Target: cytochrome c from Gammaproteobacteria, possibly a single domain of the full protein: MTHSFFRTVIITLMLSPGAFAAEPAQTGNAHDARQAIVLDSEERAVVLTEMRIFLQSVQQVTEGISNDDMDRVATAARQSGRNAQGAMPASLPGKLPVAFKKLGFDTHAKFDALALDAEQLGDGGHALEQLGQLLNNCVTCHAAFRFEVSAGEHPDAAR
Starting binder, a 91-residue minibinder: SEFLRLALEAAELIIKAEDNVKNPEAFAGIVDEIIKLFEKLLPDDQKSLKRLKKAVKTAMAWPNPEEGREQAVYIMGHQLIRTVRKYLAAQ

Co-folded model of the target and the binder:
Amino acid sequence: MTHSFFRTVIITLMLSPGAFAAEPAQTGNAHDARQAIVLDSEERAVVLTEMRIFLQSVQQVTEGISNDDMDRVATAARQSGRNAQGAMPASLPGKLPVAFKKLGFDTHAKFDALALDAEQLGDGGHALEQLGQLLNNCVTCHAAFRFEVSAGEHPDAAR
Amino acid sequence: SEFLRLALEAAELIIKAEDNVKNPEAFAGIVDEIIKLFEKLLPDDQKSLKRLKKAVKTAMAWPNPEEGREQAVYIMGHQLIRTVRKYLAAQ
């Protein structure tokens, strides 16, 4: 009885909080203070595709303003408006922070406003001001958030 | 100057149009007067004049016609401000 400490020590070691607290909170990059948004590979691909389309719209809007081609500016901006959003996995909206979704919605709305004003006003200076305000959303979002892929989502695909 | 006199007249008519957004027939008549003034204010800018005419007509035909008339007022006001600024910059 007095030397049953082996069983007590073994049980205590097996119940160690360190083993149970295996680092699920590690988000992968301690040098990046941005809020991690954890997505599976399909969800991340959908979001990154939208980001590439935004960049294309920004480039085409900028080029159209430079050439005083305001009908082309309108077409390019409409490409990233609210009605141009593609299909989205049903699980994705619940994984996005509220602030991220608000910036995304406002960005699509600003592209729509730019498209309408470019078509109706034909004013490159006005369009450039709208583009500047729109790009504040890009800067704000990219300063606040980063994406990570779920650690165990597709371990065989990573190989 | 004659330009600034015409621009002030256009500004007064745009305000009158805004006050008549809920009266389609009166609004349309006021818009016709405003467009005639823009023909005088934009004698060397047919591209802007054509765009203005098309944009106003299209907005007035929106599914919500009161919102469309409000948008037409916005379009005309924006063009007037832009036209006046361009004139002043050239003085």

Every structure and every outcome below is a computed prediction, not a laboratory measurement, so whether any of these designs really binds is unknown.

## Trial 1: Q71R

Q71R, on helix 4 of the binder, was computed to be favorable, and it was carried into the working design. Gln71 had made a hydrogen bond to the target's Gln120. Arg71 kept a hydrogen bond to that residue, and also packed against the target's Leu116 and formed a salt bridge with its Asp117. A likely reason is that a longer, positively charged side chain suits a spot where the target offers an acid beside a hydrophobic residue.

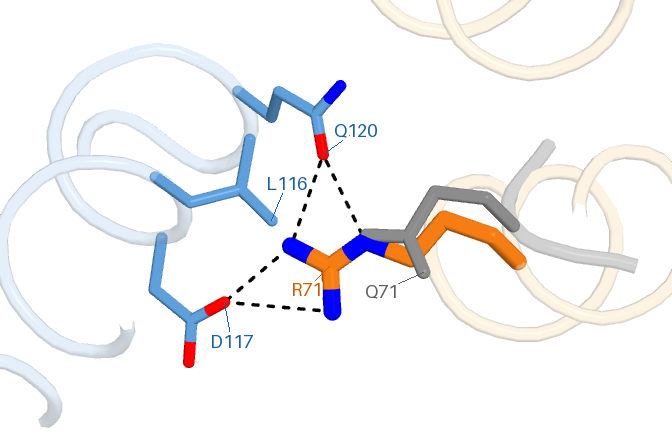
Close-up of Q71R, with the old side chain in gray, the new one in orange and the target's Leu116, Asp117 and Gln120 in blue. Dashes in these pictures mark polar contacts in a single prediction; the text goes by what most predictions agree on, which may be fewer bonds.

## Trial 2: N64D

N64D, in a loop of the binder, left predicted affinity about where it was, and the working design stayed unchanged. Neither Asn64 nor Asp64 had a steady contact with the target. The mutation swapped a neutral polar side chain for a negative one, but with no target residue in reach, the new charge probably had little to act on.

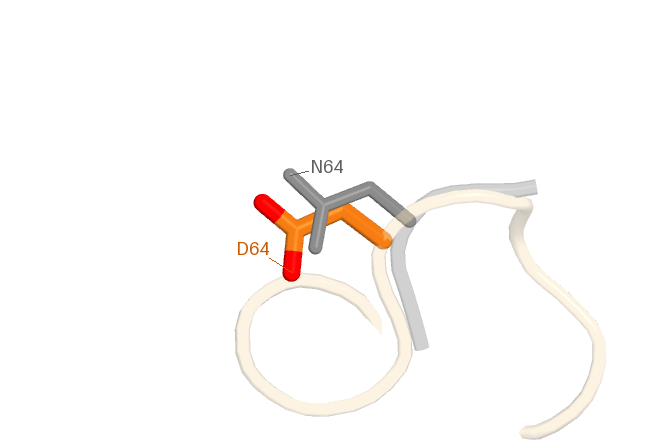
Close-up of N64D, where no target residue is close enough to be drawn.

## Trial 3: T83I

With T83I, on helix 4, there was again no real change in predicted affinity, and the mutation was not kept. Position 83 did not touch the target with either side chain. Some contacts did differ elsewhere in the model: the binder's Arg51 gained a salt bridge with the target's Asp71, while the binder's Tyr74 lost its packing on Leu121. These differences came with no clear gain or loss overall, and the contacts do not say whether they offset one another.

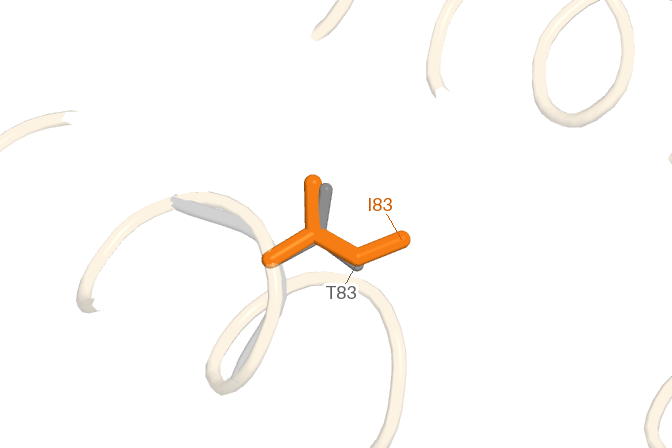
Close-up of T83I, with the old binder laid onto the new pose and no target residue close enough to be drawn.

## Trial 4: A55T + Y74K + H78F

The combination A55T + Y74K + H78F was computed to be strongly unfavorable, and the working design stood. Position 55 is on helix 3, the other two on helix 4. Thr55 still packed on the target's Gln120, and Lys74 still lay against Leu121, as Tyr74 had. Phe78 touched Leu121, Asp123 and His126 but lost the hydrogen bond that His78 had made to Asp123, which is expected, since a phenylalanine side chain cannot form one. The binder also shifted on the target, and Arg51 lost its packing on Gln120, Leu121 and Gly122. The trial cannot say which mutation did the most harm.

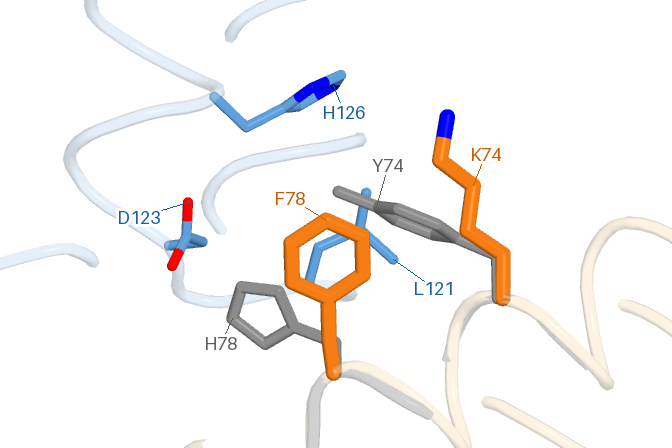
Close-up of H78F and Y74K, with the old binder laid onto the new pose and the target's Leu121, Asp123 and His126 drawn.

## Trial 5: Y74L + I75Q + R82H

Predicted affinity fell steeply with Y74L + I75Q + R82H, all on helix 4, and none of the three was kept. In the working design, Tyr74 and Ile75 packed on the target's Leu121, Ile75 also reached Gln120, and Arg82 bonded to the backbone of Leu121 and Gly122 while packing on Asp123. The variant could not be placed reliably on the target, so its new contacts cannot be read. One plausible factor is I75Q, which put a polar side chain where a greasy one had met Leu121, but the mutations were not separated.

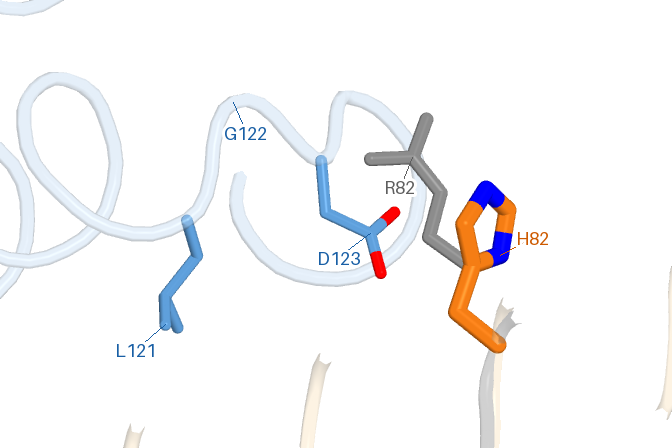
Close-up of R82H, with the variant laid onto the earlier design's pose and the target's Leu121, Gly122 and Asp123 drawn.

## Trial 6: R71S

R71S, a single mutation on helix 4, was computed to be far less favorable than the working design, which kept Arg71. Ser71 still made a hydrogen bond to the target's Gln120. What disappeared was the packing on Leu116 and the salt bridge with Asp117. Serine is short and uncharged, so the hydrogen bond alone was probably not enough to make up for the lost reach and charge.

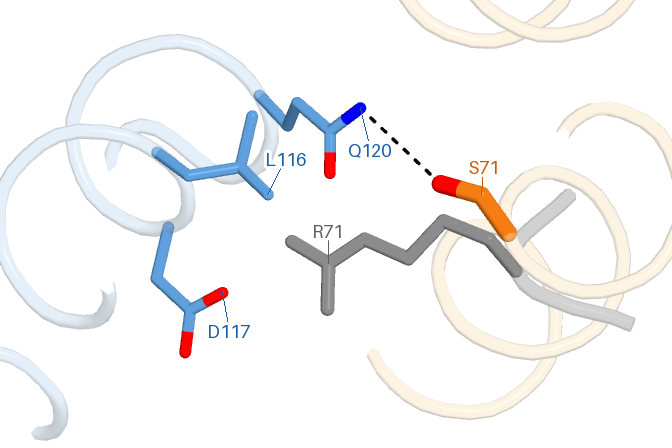
Close-up of R71S, with the target's Leu116, Asp117 and Gln120 drawn.

## Trial 7: K47M + A55V + R71Q

K47M + A55V + R71Q brought a large drop in predicted affinity, and the working design was left as it was. R71Q restored the starting residue, giving up the contacts with Leu116 and Asp117 but keeping the hydrogen bond to Gln120. Lys47, on helix 3, had only a marginal contact with the target's Asp68, and Met47 had none. Val55 packed on Gln120 just as Ala55 had. The pose moved too: Arg51 lost packing on Gln120 and Gly122, while Tyr74 turned from Leu121 to Asp117. Losing the charge at position 71 probably contributed, but the shares of the other two are unknown.

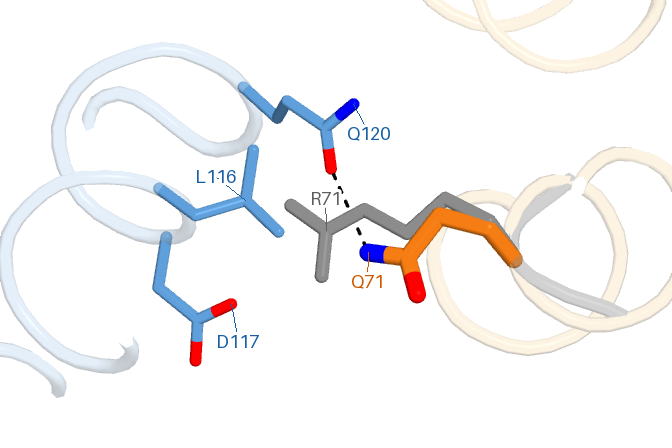
Close-up of R71Q, with the old binder laid onto the new pose and the target's Leu116, Asp117 and Gln120 drawn.

## Trial 8: R71E

R71E, tested alone, was computed to be strongly unfavorable, so Arg71 remained. The mutation replaced a positive side chain that paired with the target's Asp117 by a negative one. No reliable placement on the target came out of the model, so contacts for Glu71 cannot be described. Repulsion between like charges is the likely reason.

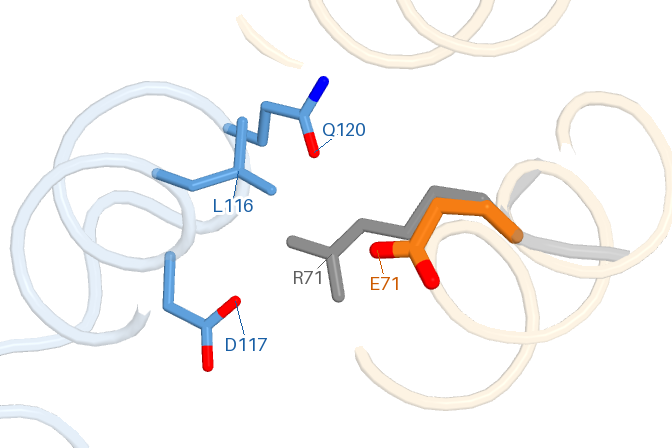
Close-up of R71E, with the variant laid onto the earlier design's pose and the target's Leu116, Asp117 and Gln120 drawn.

## Trial 9: T58D + R69K + Q79H

T58D + R69K + Q79H raised predicted affinity, and all three mutations entered the working design. On helix 4, Gln79 had no steady contact, whereas His79 made a hydrogen bond to the backbone of the target's Gln120 and packed on Leu121. Position 69, also on helix 4, touched nothing before or after. On helix 3, Thr58 had grazed Gln120, and Asp58 sat near the target's Glu119, a pairing of like charges that would not be expected to help. Arg51 also gained a salt bridge with Asp71. The new contacts make Q79H the natural candidate for the gain, but it was never tested alone.

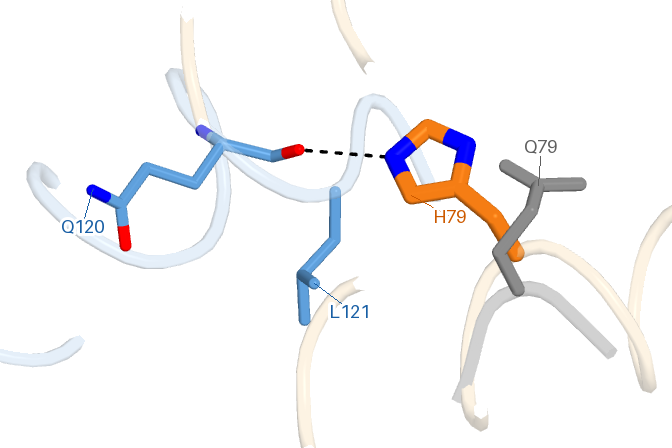
Close-up of Q79H, with the target's Gln120 and Leu121 drawn.

## Trial 10: K47N + D58T + I75Q

For K47N + D58T + I75Q, predicted affinity fell a long way, and the working design kept its residues. D58T put back the starting threonine and so removed the like-charge pairing with Glu119. Asn47 lost the marginal contact with Asp68. On helix 4, Gln75 gave up Ile75's packing on the target's Gln120 and Leu121 for a hydrogen bond to Asp117. Arg51 lost its packing on Glu119, Gln120 and Leu121. Replacing a hydrophobic side chain beside Leu121 with a polar one may explain part of the fall, though the three mutations came together.

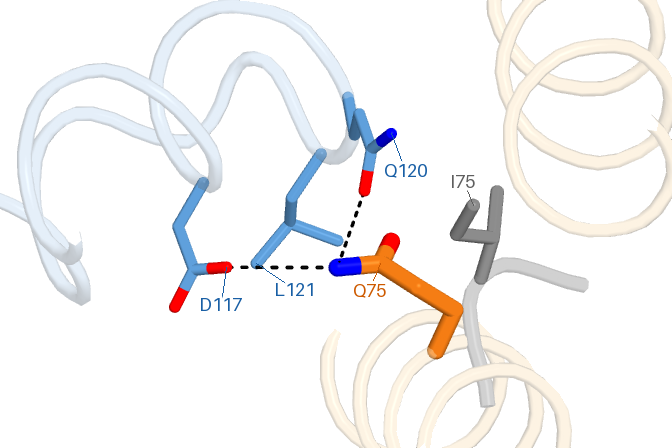
Close-up of I75Q, with the target's Asp117, Gln120 and Leu121 drawn.

## Trial 11: A61D + E66I + R82K

A61D + E66I + R82K was computed to be neither clearly favorable nor clearly unfavorable, and it was not adopted. Positions 61 and 66 had no steady contact with the target before or after. Lys82 still made hydrogen bonds to the backbone of the target's Leu121 and Gly122 and packed on Asp123, although the salt bridge Arg82 had formed with Asp123 was no longer seen. Both side chains are long and positive, which probably explains why so little changed.

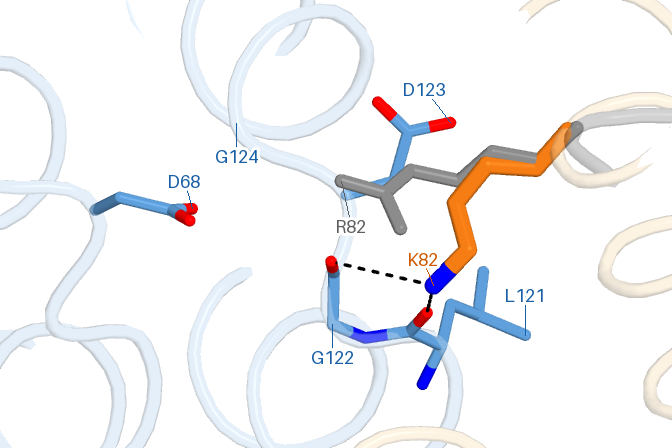
Close-up of R82K, with the target's Asp68, Leu121, Gly122, Asp123 and Gly124 drawn.

## Trial 12: R51Q + R71A + R82M

R51Q + R71A + R82M was computed to be far worse for binding, and the working design was retained. Arg51, on helix 3, had formed a salt bridge with the target's Asp71, bonded to the backbone of Ala118 and Glu119, and packed along the stretch from Glu119 to Gly122. Arg71 and Arg82 had paired with Asp117 and Asp123. The variant had no dependable pose. Removing three positive charges that faced acids is a likely cause, with the individual shares unknown.

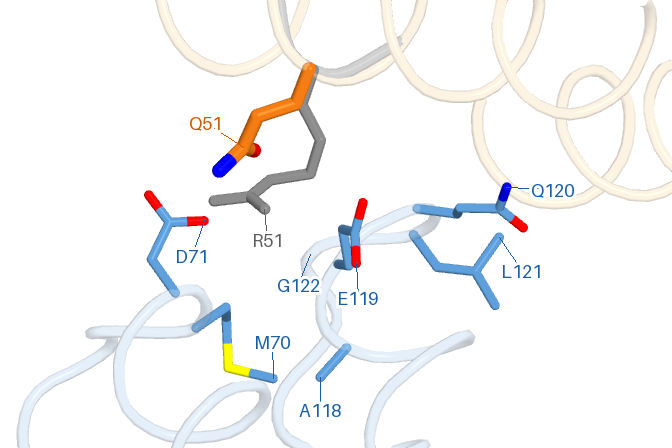
Close-up of R51Q, with the variant laid onto the earlier design's pose and the target's Met70, Asp71 and Ala118 to Gly122 drawn.

## Trial 13: K54Q + A55V + R82Y

K54Q + A55V + R82Y led to a severe fall in predicted affinity, and no mutation was carried forward. On helix 3, Lys54 had a salt bridge with the target's Glu119, and Gln54 had no steady contact. Val55 still packed on Gln120. Tyr82 packed on Leu121, Asp123 and His126 but lost both the salt bridge with Asp123 and the hydrogen bond to the backbone of Gly122. Arg51 lost its salt bridge with Asp71 as well. The loss of positive charge fits the result, but the trial does not divide the blame.

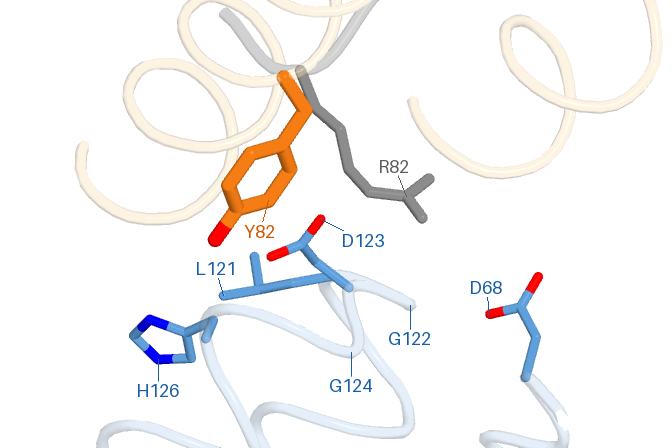
Close-up of R82Y, with the target's Asp68, Leu121, Gly122, Asp123, Gly124 and His126 drawn.

## Trial 14: R82K

R82K on its own left predicted affinity essentially level, and the working design kept Arg82. Lys82 bonded to the backbone of the target's Leu121 and Gly122 and packed on Asp123, without the salt bridge seen for Arg82. Arg51 no longer packed on Leu121. It seems that either long, positive side chain can serve here.

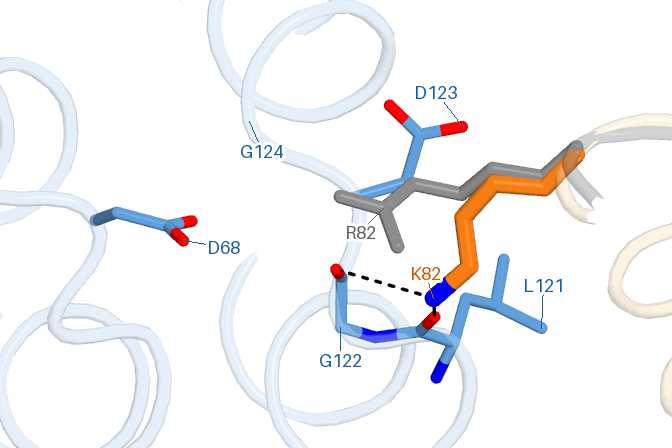
Close-up of R82K, with the target's Asp68, Leu121, Gly122, Asp123 and Gly124 drawn.

## Trial 15: R51W + R71E + R82E

R51W + R71E + R82E was computed to be highly unfavorable, and the working design was not changed. Three arginines that had paired with the target's Asp71, Asp117 and Asp123 became one large aromatic residue and two acids. The variant's placement was too uncertain for its contacts to be read. Negative side chains facing an acidic surface would be expected to repel it, and R71E had already done badly alone.

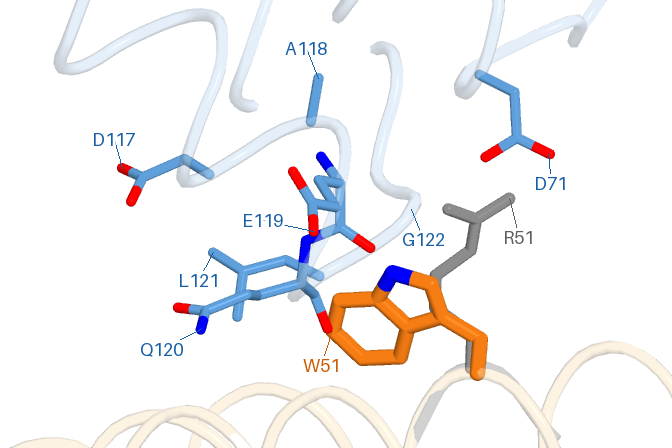
Close-up of R51W, with the variant laid onto the earlier design's pose and the target's Asp71 and Asp117 to Gly122 drawn.

## The final design

The overall best was the working design from trial 9, which carries Q71R, T58D, R69K and Q79H. Its predicted affinity is far higher than that of the starting binder.

Final binder: SEFLRLALEAAELIIKAEDNVKNPEAFAGIVDEIIKLFEKLLPDDQKSLKRLKKAVKDAMAWPNPEEGKERAVYIMGHHLIRTVRKYLAAQ

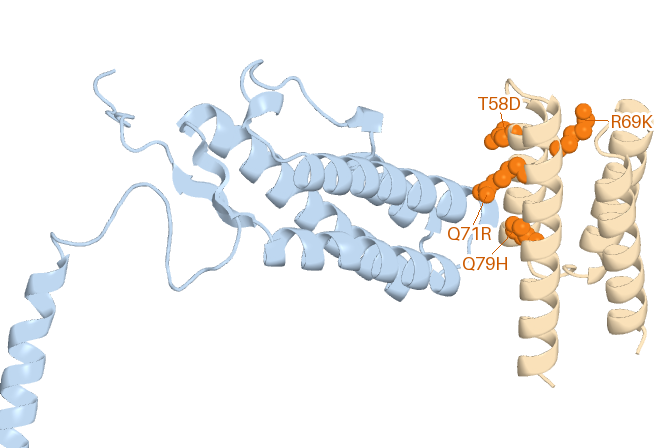
The whole final complex, with the target in pale blue, the binder in pale orange and the side chains that differ from the start as orange spheres.

## What this target wants from a binder

The predictions favor a binder that sets positive side chains against the target's acids and hydrophobic ones against its Leu121. The clearest case is position 71, where arginine did better than glutamine, serine or glutamate. It needs length and positive charge to reach Leu116, Asp117 and Gln120. At position 82, arginine and lysine were predicted to be equally good near Asp123, while histidine, methionine, tyrosine and glutamate appeared only in combinations that failed.

Arg51 has the broadest set of modelled contacts, and Lys54 pairs with Glu119. Keeping both positive is sensible, though their replacements were never tested alone. The same doubt applies to Tyr74, Ile75 and His78, which line Leu121: every change there came in a losing combination. Ile75 is best kept hydrophobic, and His78 able to hydrogen bond with Asp123. Ala55 is a cautious choice, since threonine and valine kept its contact but appeared only in losing groups.

His79 is a promising addition, with its credit shared. Whether Asp58 helps is unresolved, because its charge sits near Glu119. What to avoid, above all, is negative charge facing Asp117, and probably facing Asp123 too. Mutations at positions without target contact, such as 64 and 83, are predicted to matter little.